The target is excinuclease ABC subunit A from an unclassified Campylobacter.

Target sequence: MKKFLSIVAALAVCANFAFAKNEVKKFSISKALSDPAVKSVLDPSVKLSFGKKGGGKKITGLISSNKKANKVGKSEEEACFRAFASAMISFQERAKREGGNKAVNLSSYYYKHEFVSDKEFECGIGNIMVGVTFRGYIAK

Starting nanobody, numbered sequentially along the chain: EVQLVESGGGLVQAGGSLRLFCAASGFNTSDYVMAWLRQAPGKRREWVALIDEDDSTVYADSVKDRFTISRDNAKNTVSLQMNSLKPEDTAIYFCARYRDIVIDLWGQGTQVTVSS

Backbone model:
Amino acid sequence: MKKFLSIVAALAVCANFAFAKNEVKKFSISKALSDPAVKSVLDPSVKLSFGKKGGGKKITGLISSNKKANKVGKSEEEACFRAFASAMISFQERAKREGGNKAVNLSSYYYKHEFVSDKEFECGIGNIMVGVTFRGYIAK
Amino acid sequence: EVQLVESGGGLVQAGGSLRLFCAASGFNTSDYVMAWLRQAPGKRREWVALIDEDDSTVYADSVKDRFTISRDNAKNTVSLQMNSLKPEDTAIYFCARYRDIVIDLWGQGTQVTVSS
């Protein structure tokens, strides 16, 4: 039974590699924050700080947000900026609920792969969907 | 047990309409991005319509303004209303669930045949 399950799992992994369309690409945080569509949905009263940046007193433990967007009618960059914006909204909404005014140490954590940067974020590229995962803290 | 079961396929004349249904069990469709895809004979499977967790919808260009995807949370179903059908819409239609950015659950498919 264990040997059969291992063979099936190996075949499934090999099949996924043979059909792998899910890439992880890096995109500019500053460009995403400057994008008019992204700016229009973010709340400027809740500051966002990336990488090792961000001051204040942390009032939460480490929080994750996993968000996705569709690529229909969009470039990969535009779709990833949309998923990025959804993740930032999630942190801003959490900050308001917790009585904080900023989200700090925001870093990519796509498929549990930590990528700490104040310049870029990781975005997974699927067939129709793209996705981001961020981790960070709420602060005051 | 987690599954998707499609129904409502059949034979229809060009210009006609059909409504497909996708019944989900073992999970709530409102927690997932759900989609319809189709596969015509000798062709690759292609996406048709998608509905996200907030009921926002997108469509392939070939079906836009003719097909409507919708969700009924009370019945835990996703539907595809297909109007103004063309012979080119002949295919097996599949309901699918996205987990993150990949499909992790497929239905068995329902045949739609559009005659001239």

Every structure and outcome here is a computed prediction, and none rests on measurement.

## Variant 1: D100N

In the binder's CDR3, D100 hydrogen-bonds to target N66. D100N probably makes a better binder and becomes the parent. The neutral amide bonds to target Y111 instead. Elsewhere, binder I101 loses target G126, but L37 meets target F19, V102 meets target A20, and I103 forms a backbone hydrogen bond with F19. The benefit may come from this wider engagement.

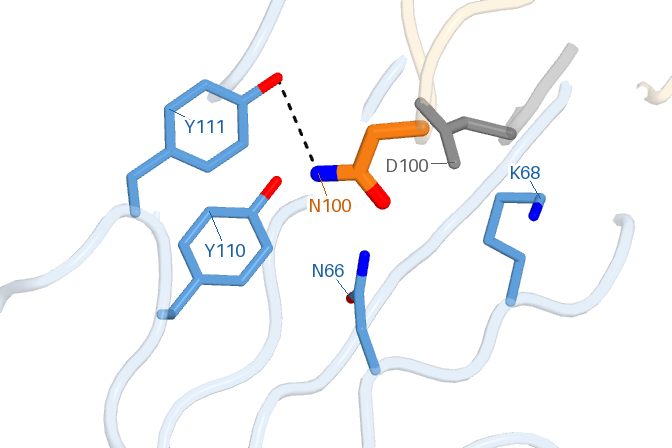
D100N near target N66, K68, Y110 and Y111, with the old side chain gray, the new one orange and target residues blue. Dashes in these pictures mark polar contacts in a single prediction; the discussion ignores those that don't recur across predictions.

## Variant 2: Y98F

Y98, also in CDR3, rests against target M129. With Y98F introduced, predicted affinity rises, and the mutation is kept. F98 touches both I128 and M129, a greasy patch that plausibly prefers a ring without a hydroxyl. Framework W47 and W106 gain target F19 and A18, respectively, while binder N100 loses its hydrogen bond to Y111.

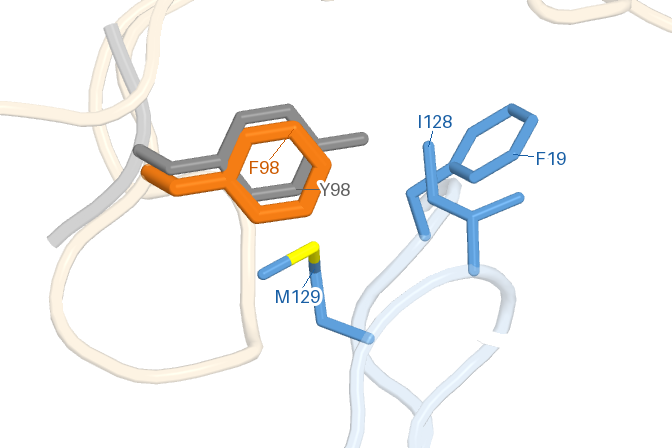
Y98F beside target F19, I128 and M129.

## Variant 3: Y59R

Y59 in CDR2 only grazes target V72. Carrying Y59R, the modelled complex appears about as stable as the parent, which stays. The arginine finds no lasting partner, though binder L50 gains contact with target I128. Position 59 seems to contribute little.

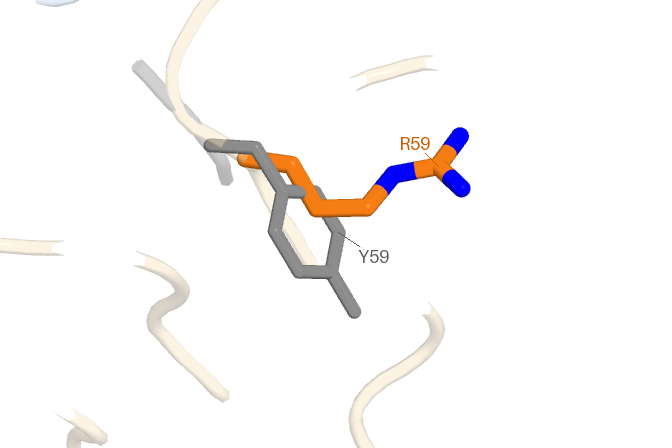
Y59R, with no target residue close enough to draw.

## Variant 4: E53Y+N100R+I101Q

E53 in CDR2 forms a salt bridge with target K68, N100 leans on target Y111, and I101 nestles among target N22, G124, I125, M129 and V130. E53Y+N100R+I101Q probably gives a far worse binder, with no reliable binding arrangement. Losing the salt bridge, adding positive charge and making a hydrophobic contact polar could each be responsible.

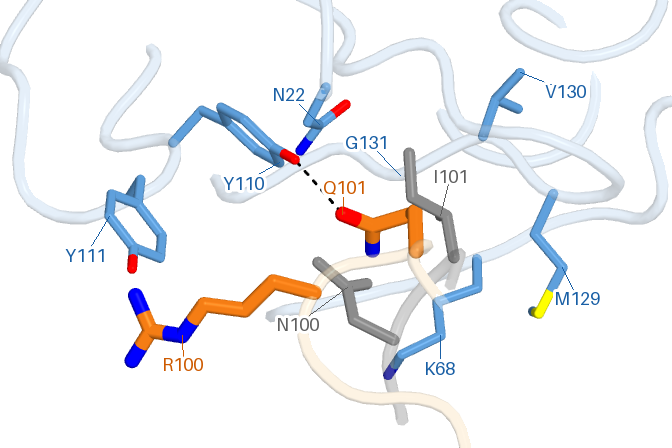
I101Q and N100R with target N22, K68, Y110, Y111 and M129 to G131.

## Variant 5: I101F

Here I101 changes alone, in its niche beside target I125, M129 and V130. With I101F, predicted affinity falls sharply, and the binder cannot be placed with confidence. Phenylalanine is hydrophobic too, so the likely problem is fitting a broad ring where a compact, branched side chain sat.

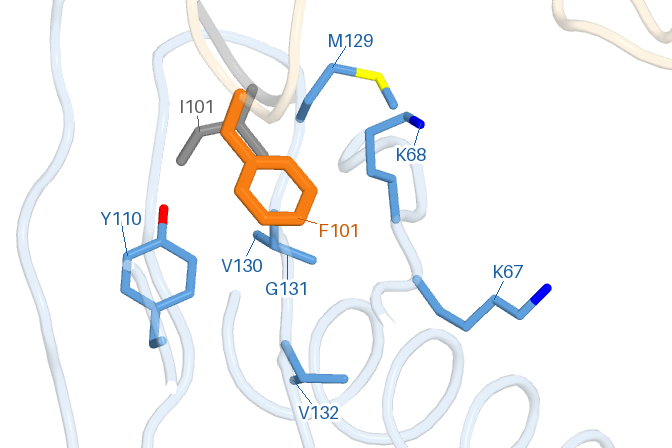
I101F laid onto the earlier design's pose, near target K67, K68, Y110 and M129 to V132.

## Variant 6: I101P

The same isoleucine, which also lies against target G124, becomes proline. The I101P complex is predicted to be far less stable than the parent and has no dependable geometry. Proline shortens the side chain's reach and constrains the backbone, either of which could disrupt CDR3's fit.

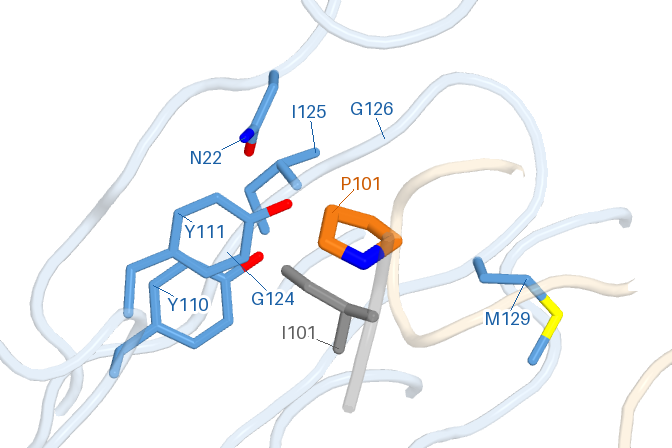
I101P with target N22, Y110, Y111, G124 to G126 and M129.

## Variant 7: V58T

V58 in CDR2 sits against target N70 and V72. V58T probably makes a much worse binder. Threonine merely brushes N70 and loses V72. Because the two side chains have nearly the same shape, the likely cause is replacing a methyl with a hydroxyl at a hydrophobic contact.

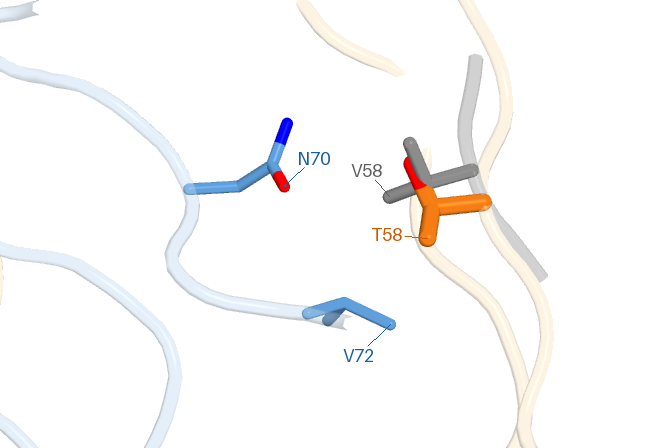
V58T beside target N70 and V72.

## Variant 8: Y59F+F98L+R99L

F98 covers target I128 and M129, whereas Y59 and CDR3's R99 only skim target V72 and Y111, respectively. With Y59F+F98L+R99L, predicted affinity drops steeply, and no convincing complex emerges. Losing the ring at 98 is the natural suspect, although these mutations cannot be separated.

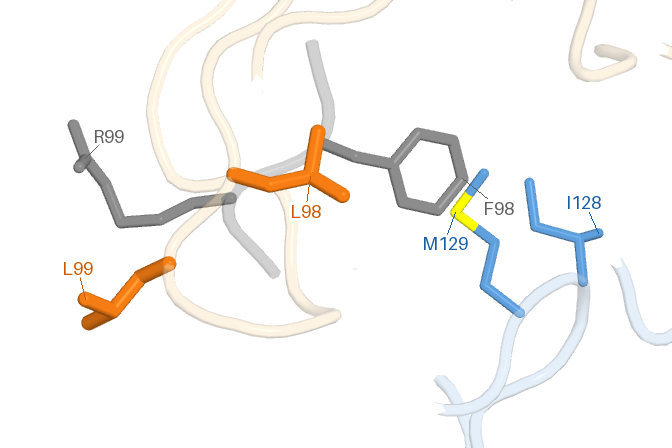
F98L and R99L with target I128 and M129.

## Variant 9: N100V

N100 lies against target Y111. Carrying N100V, the modelled complex appears less stable than the parent. Valine keeps that contact, and binder V33 and L50 gain target K68 and I128, so the contacts do not explain the decline. Hydrophobicity alone seems insufficient at 100.

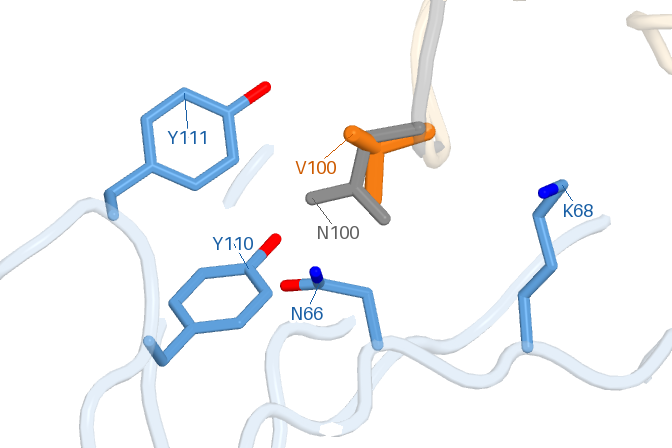
N100V near target N66, K68, Y110 and Y111.

## Variant 10: F98L+N100V+V102T

In CDR3, F98 contacts target I128 and M129, N100 contacts Y111, and V102 contacts A20. F98L+N100V+V102T probably yields a far worse binder. V100 and T102 keep their partners, but L98 hardly reaches M129 and loses I128. Binder W106 also loses target A18, while V33 and L50 gain contacts. The drop exceeds that of N100V alone, implicating the smaller residue at 98, the polar one at 102, or both.

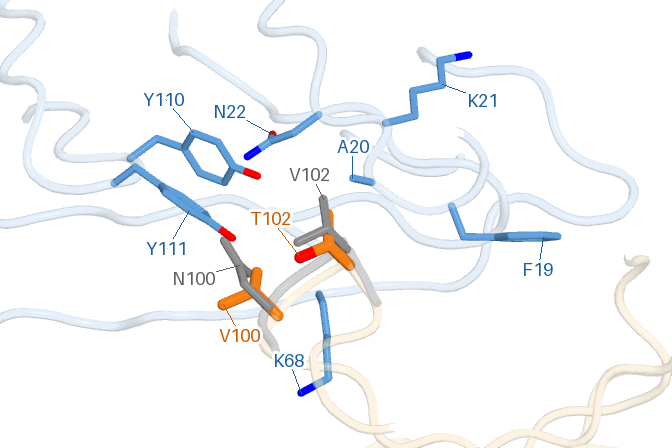
V102T and N100V with target F19 to N22, K68, Y110 and Y111.

## Variant 11: L50F+R99K+N100F

L50 in CDR2 lightly touches target I128 and M129, R99 grazes target Y111, and N100 rests on it. With L50F+R99K+N100F, predicted affinity rises, and this variant becomes the parent.

F50 spans target N70, V72, I128 and M129. F100 lies against target N66, K67, K68, Y110, Y111 and G131, where a ring can pack with tyrosines and the hydrocarbon stems of lysines. K99 makes no persistent contact. Both rings plausibly fill underused space, but the gain belongs to the combination.

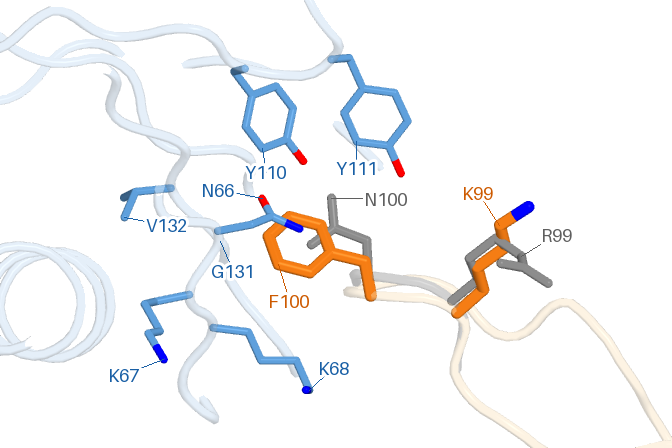
N100F and R99K with target N66 to K68, Y110, Y111, G131 and V132.

## Variant 12: I101L

In the new parent, I101 contacts target G124, I125, M129 and V130. Carrying I101L, the complex is predicted to be far less stable, and its arrangement is uncertain. Leucine has the same size but branches farther from the backbone, suggesting that this site reads shape closely.

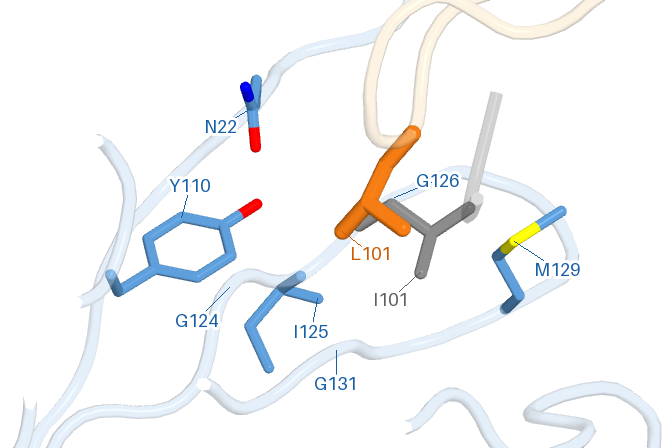
I101L with target N22, Y110, G124 to G126, M129 and G131.

## Variant 13: S56T+F100D+I101V

S56 in CDR2 has no regular partner, F100 occupies the target's lysine and tyrosine patch, and I101 sits by target I125 and V130. S56T+F100D+I101V probably makes a far worse binder, with no trustworthy placement. Exchanging a ring for a charge while trimming its neighbor likely removes important packing, though neither effect is isolated.

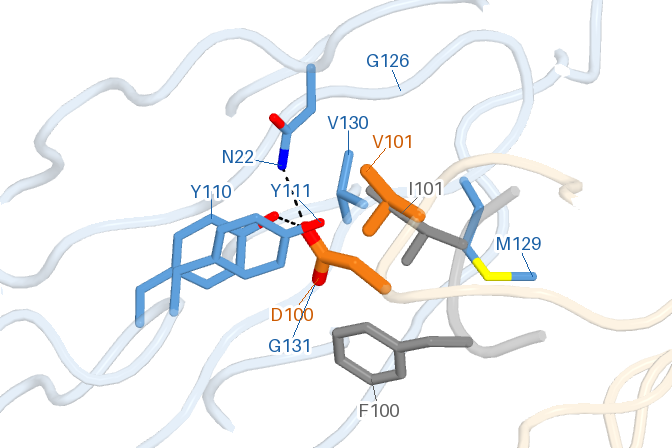
I101V and F100D with target N22, Y110, Y111, G126 and M129 to G131.

## Variant 14: F98W+F100L+V102I

F98 lies on target I128 and M129, F100 on the patch around Y111, and V102 on A20. With F98W+F100L+V102I, predicted affinity falls greatly, and the binder finds no well-defined position. All three remain hydrophobic, which suggests a mismatch of size or shape without identifying where.

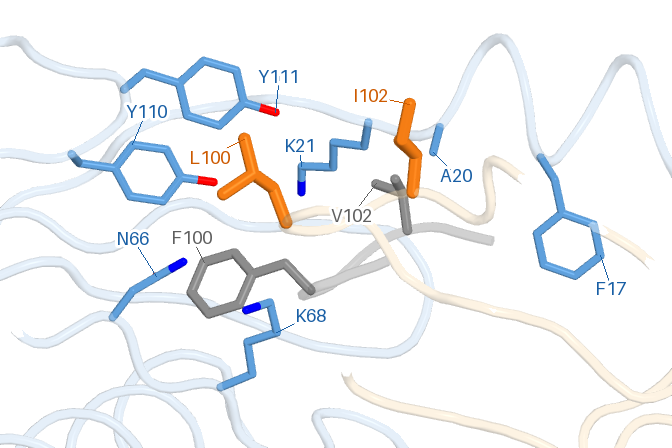
F100L and V102I with target F17, A20, K21, N66, K68, Y110 and Y111.

## Variant 15: F100T

F100 reaches from target N66 to Y110, Y111 and G131. Carrying F100T, the modelled complex appears far less stable than the parent. Threonine hydrogen-bonds to Y111, and binder I101 regains target G126, but the ring's broad packing disappears. This single mutation supports F100 as an important part of the interface.

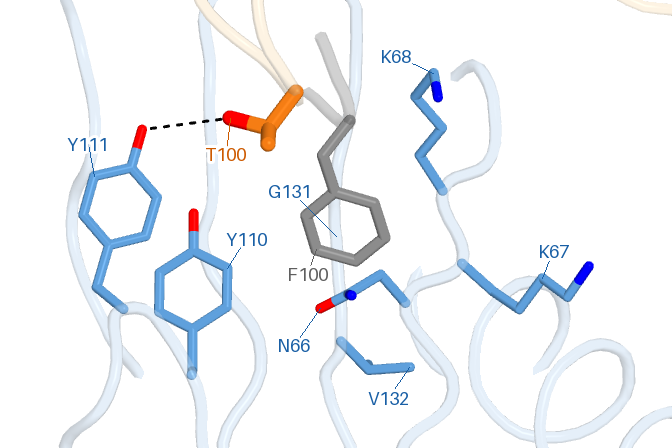
F100T with target N66 to K68, Y110, Y111, G131 and V132.

## Variant 16: V33I+E53D+V58I

V33 in CDR1 brushes target K68 and M129, E53 pairs with K68, and V58 contacts target V72. V33I+E53D+V58I probably gives a much worse binder. I33 rests on K68 and I58 on N70 and V72, but the shorter D53 loses the salt bridge. Binder V102 gains target N22, while W47 loses target F19, F50 loses V72, and I103 loses its backbone bond to F19. The missing bridge or a shift caused by the larger side chains could be responsible.

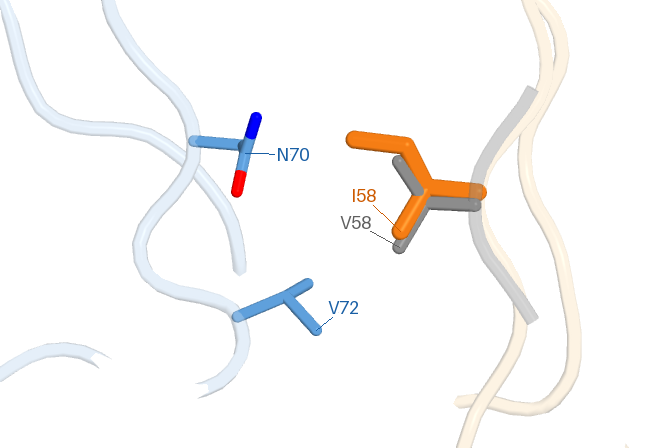
V58I beside target N70 and V72.

## Variant 17: I103V

I103 in CDR3 packs against target F19 and forms a backbone hydrogen bond with it. With I103V, predicted affinity holds about steady, and the parent is retained. Valine preserves both interactions, so the extra carbon seems dispensable.

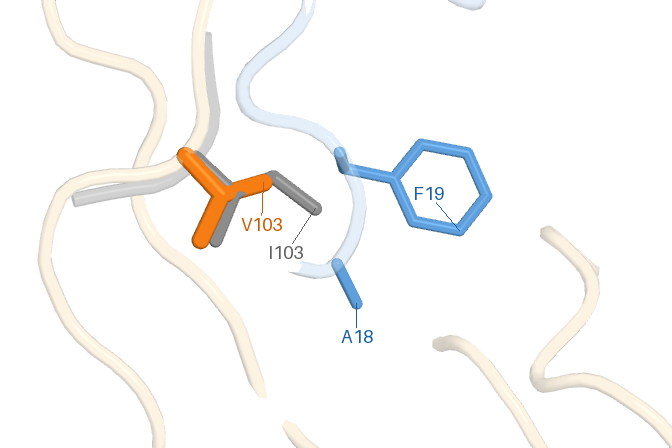
I103V beside target A18 and F19.

## The resulting design

The best design is variant 11, which differs from the start by L50F+Y98F+R99K+D100F. It is predicted to bind far better than the starting nanobody, through a confidently modelled interface.

Final sequence: EVQLVESGGGLVQAGGSLRLFCAASGFNTSDYVMAWLRQAPGKRREWVAFIDEDDSTVYADSVKDRFTISRDNAKNTVSLQMNSLKPEDTAIYFCARFKFIVIDLWGQGTQVTVSS

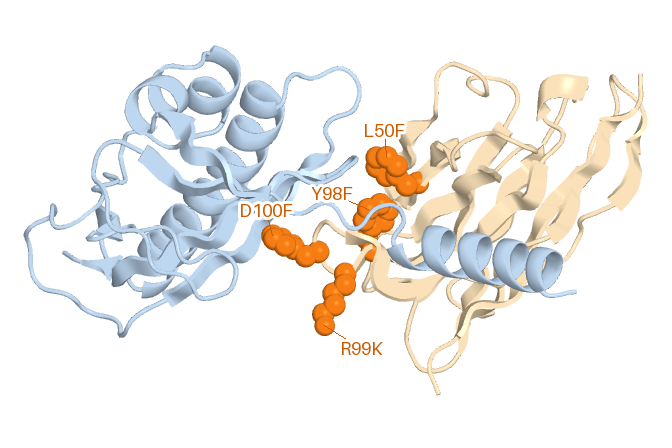
The whole final complex, with the target pale blue, the binder pale orange and side chains that differ from the start as orange spheres.

## What this target wants

The predictions favor closely fitted hydrophobic packing centered on CDR3. They favor phenylalanine at binder 98, over target I128 and M129, and at 100, against the N66 to K68 strand and the Y110 and Y111 loop. Isoleucine at 101 suits the site around target I125, M129 and V130, where every replacement tried alone fares far worse.

In CDR2, the favored residues are valine at 58, against target V72, and probably phenylalanine at 50 and a glutamate at 53 long enough to reach target K68. Those last two change only in combinations. Binder L37, W47, V102, I103 and W106 hold the target's A18 to A20 loop, with valine also tolerated at 103. Position 59 tolerates arginine, and 99 makes little contact.

The predictions argue against a hydroxyl at 58 or 98, a small side chain at 100, and any reshaping of 101, even by a mutation that looks conservative.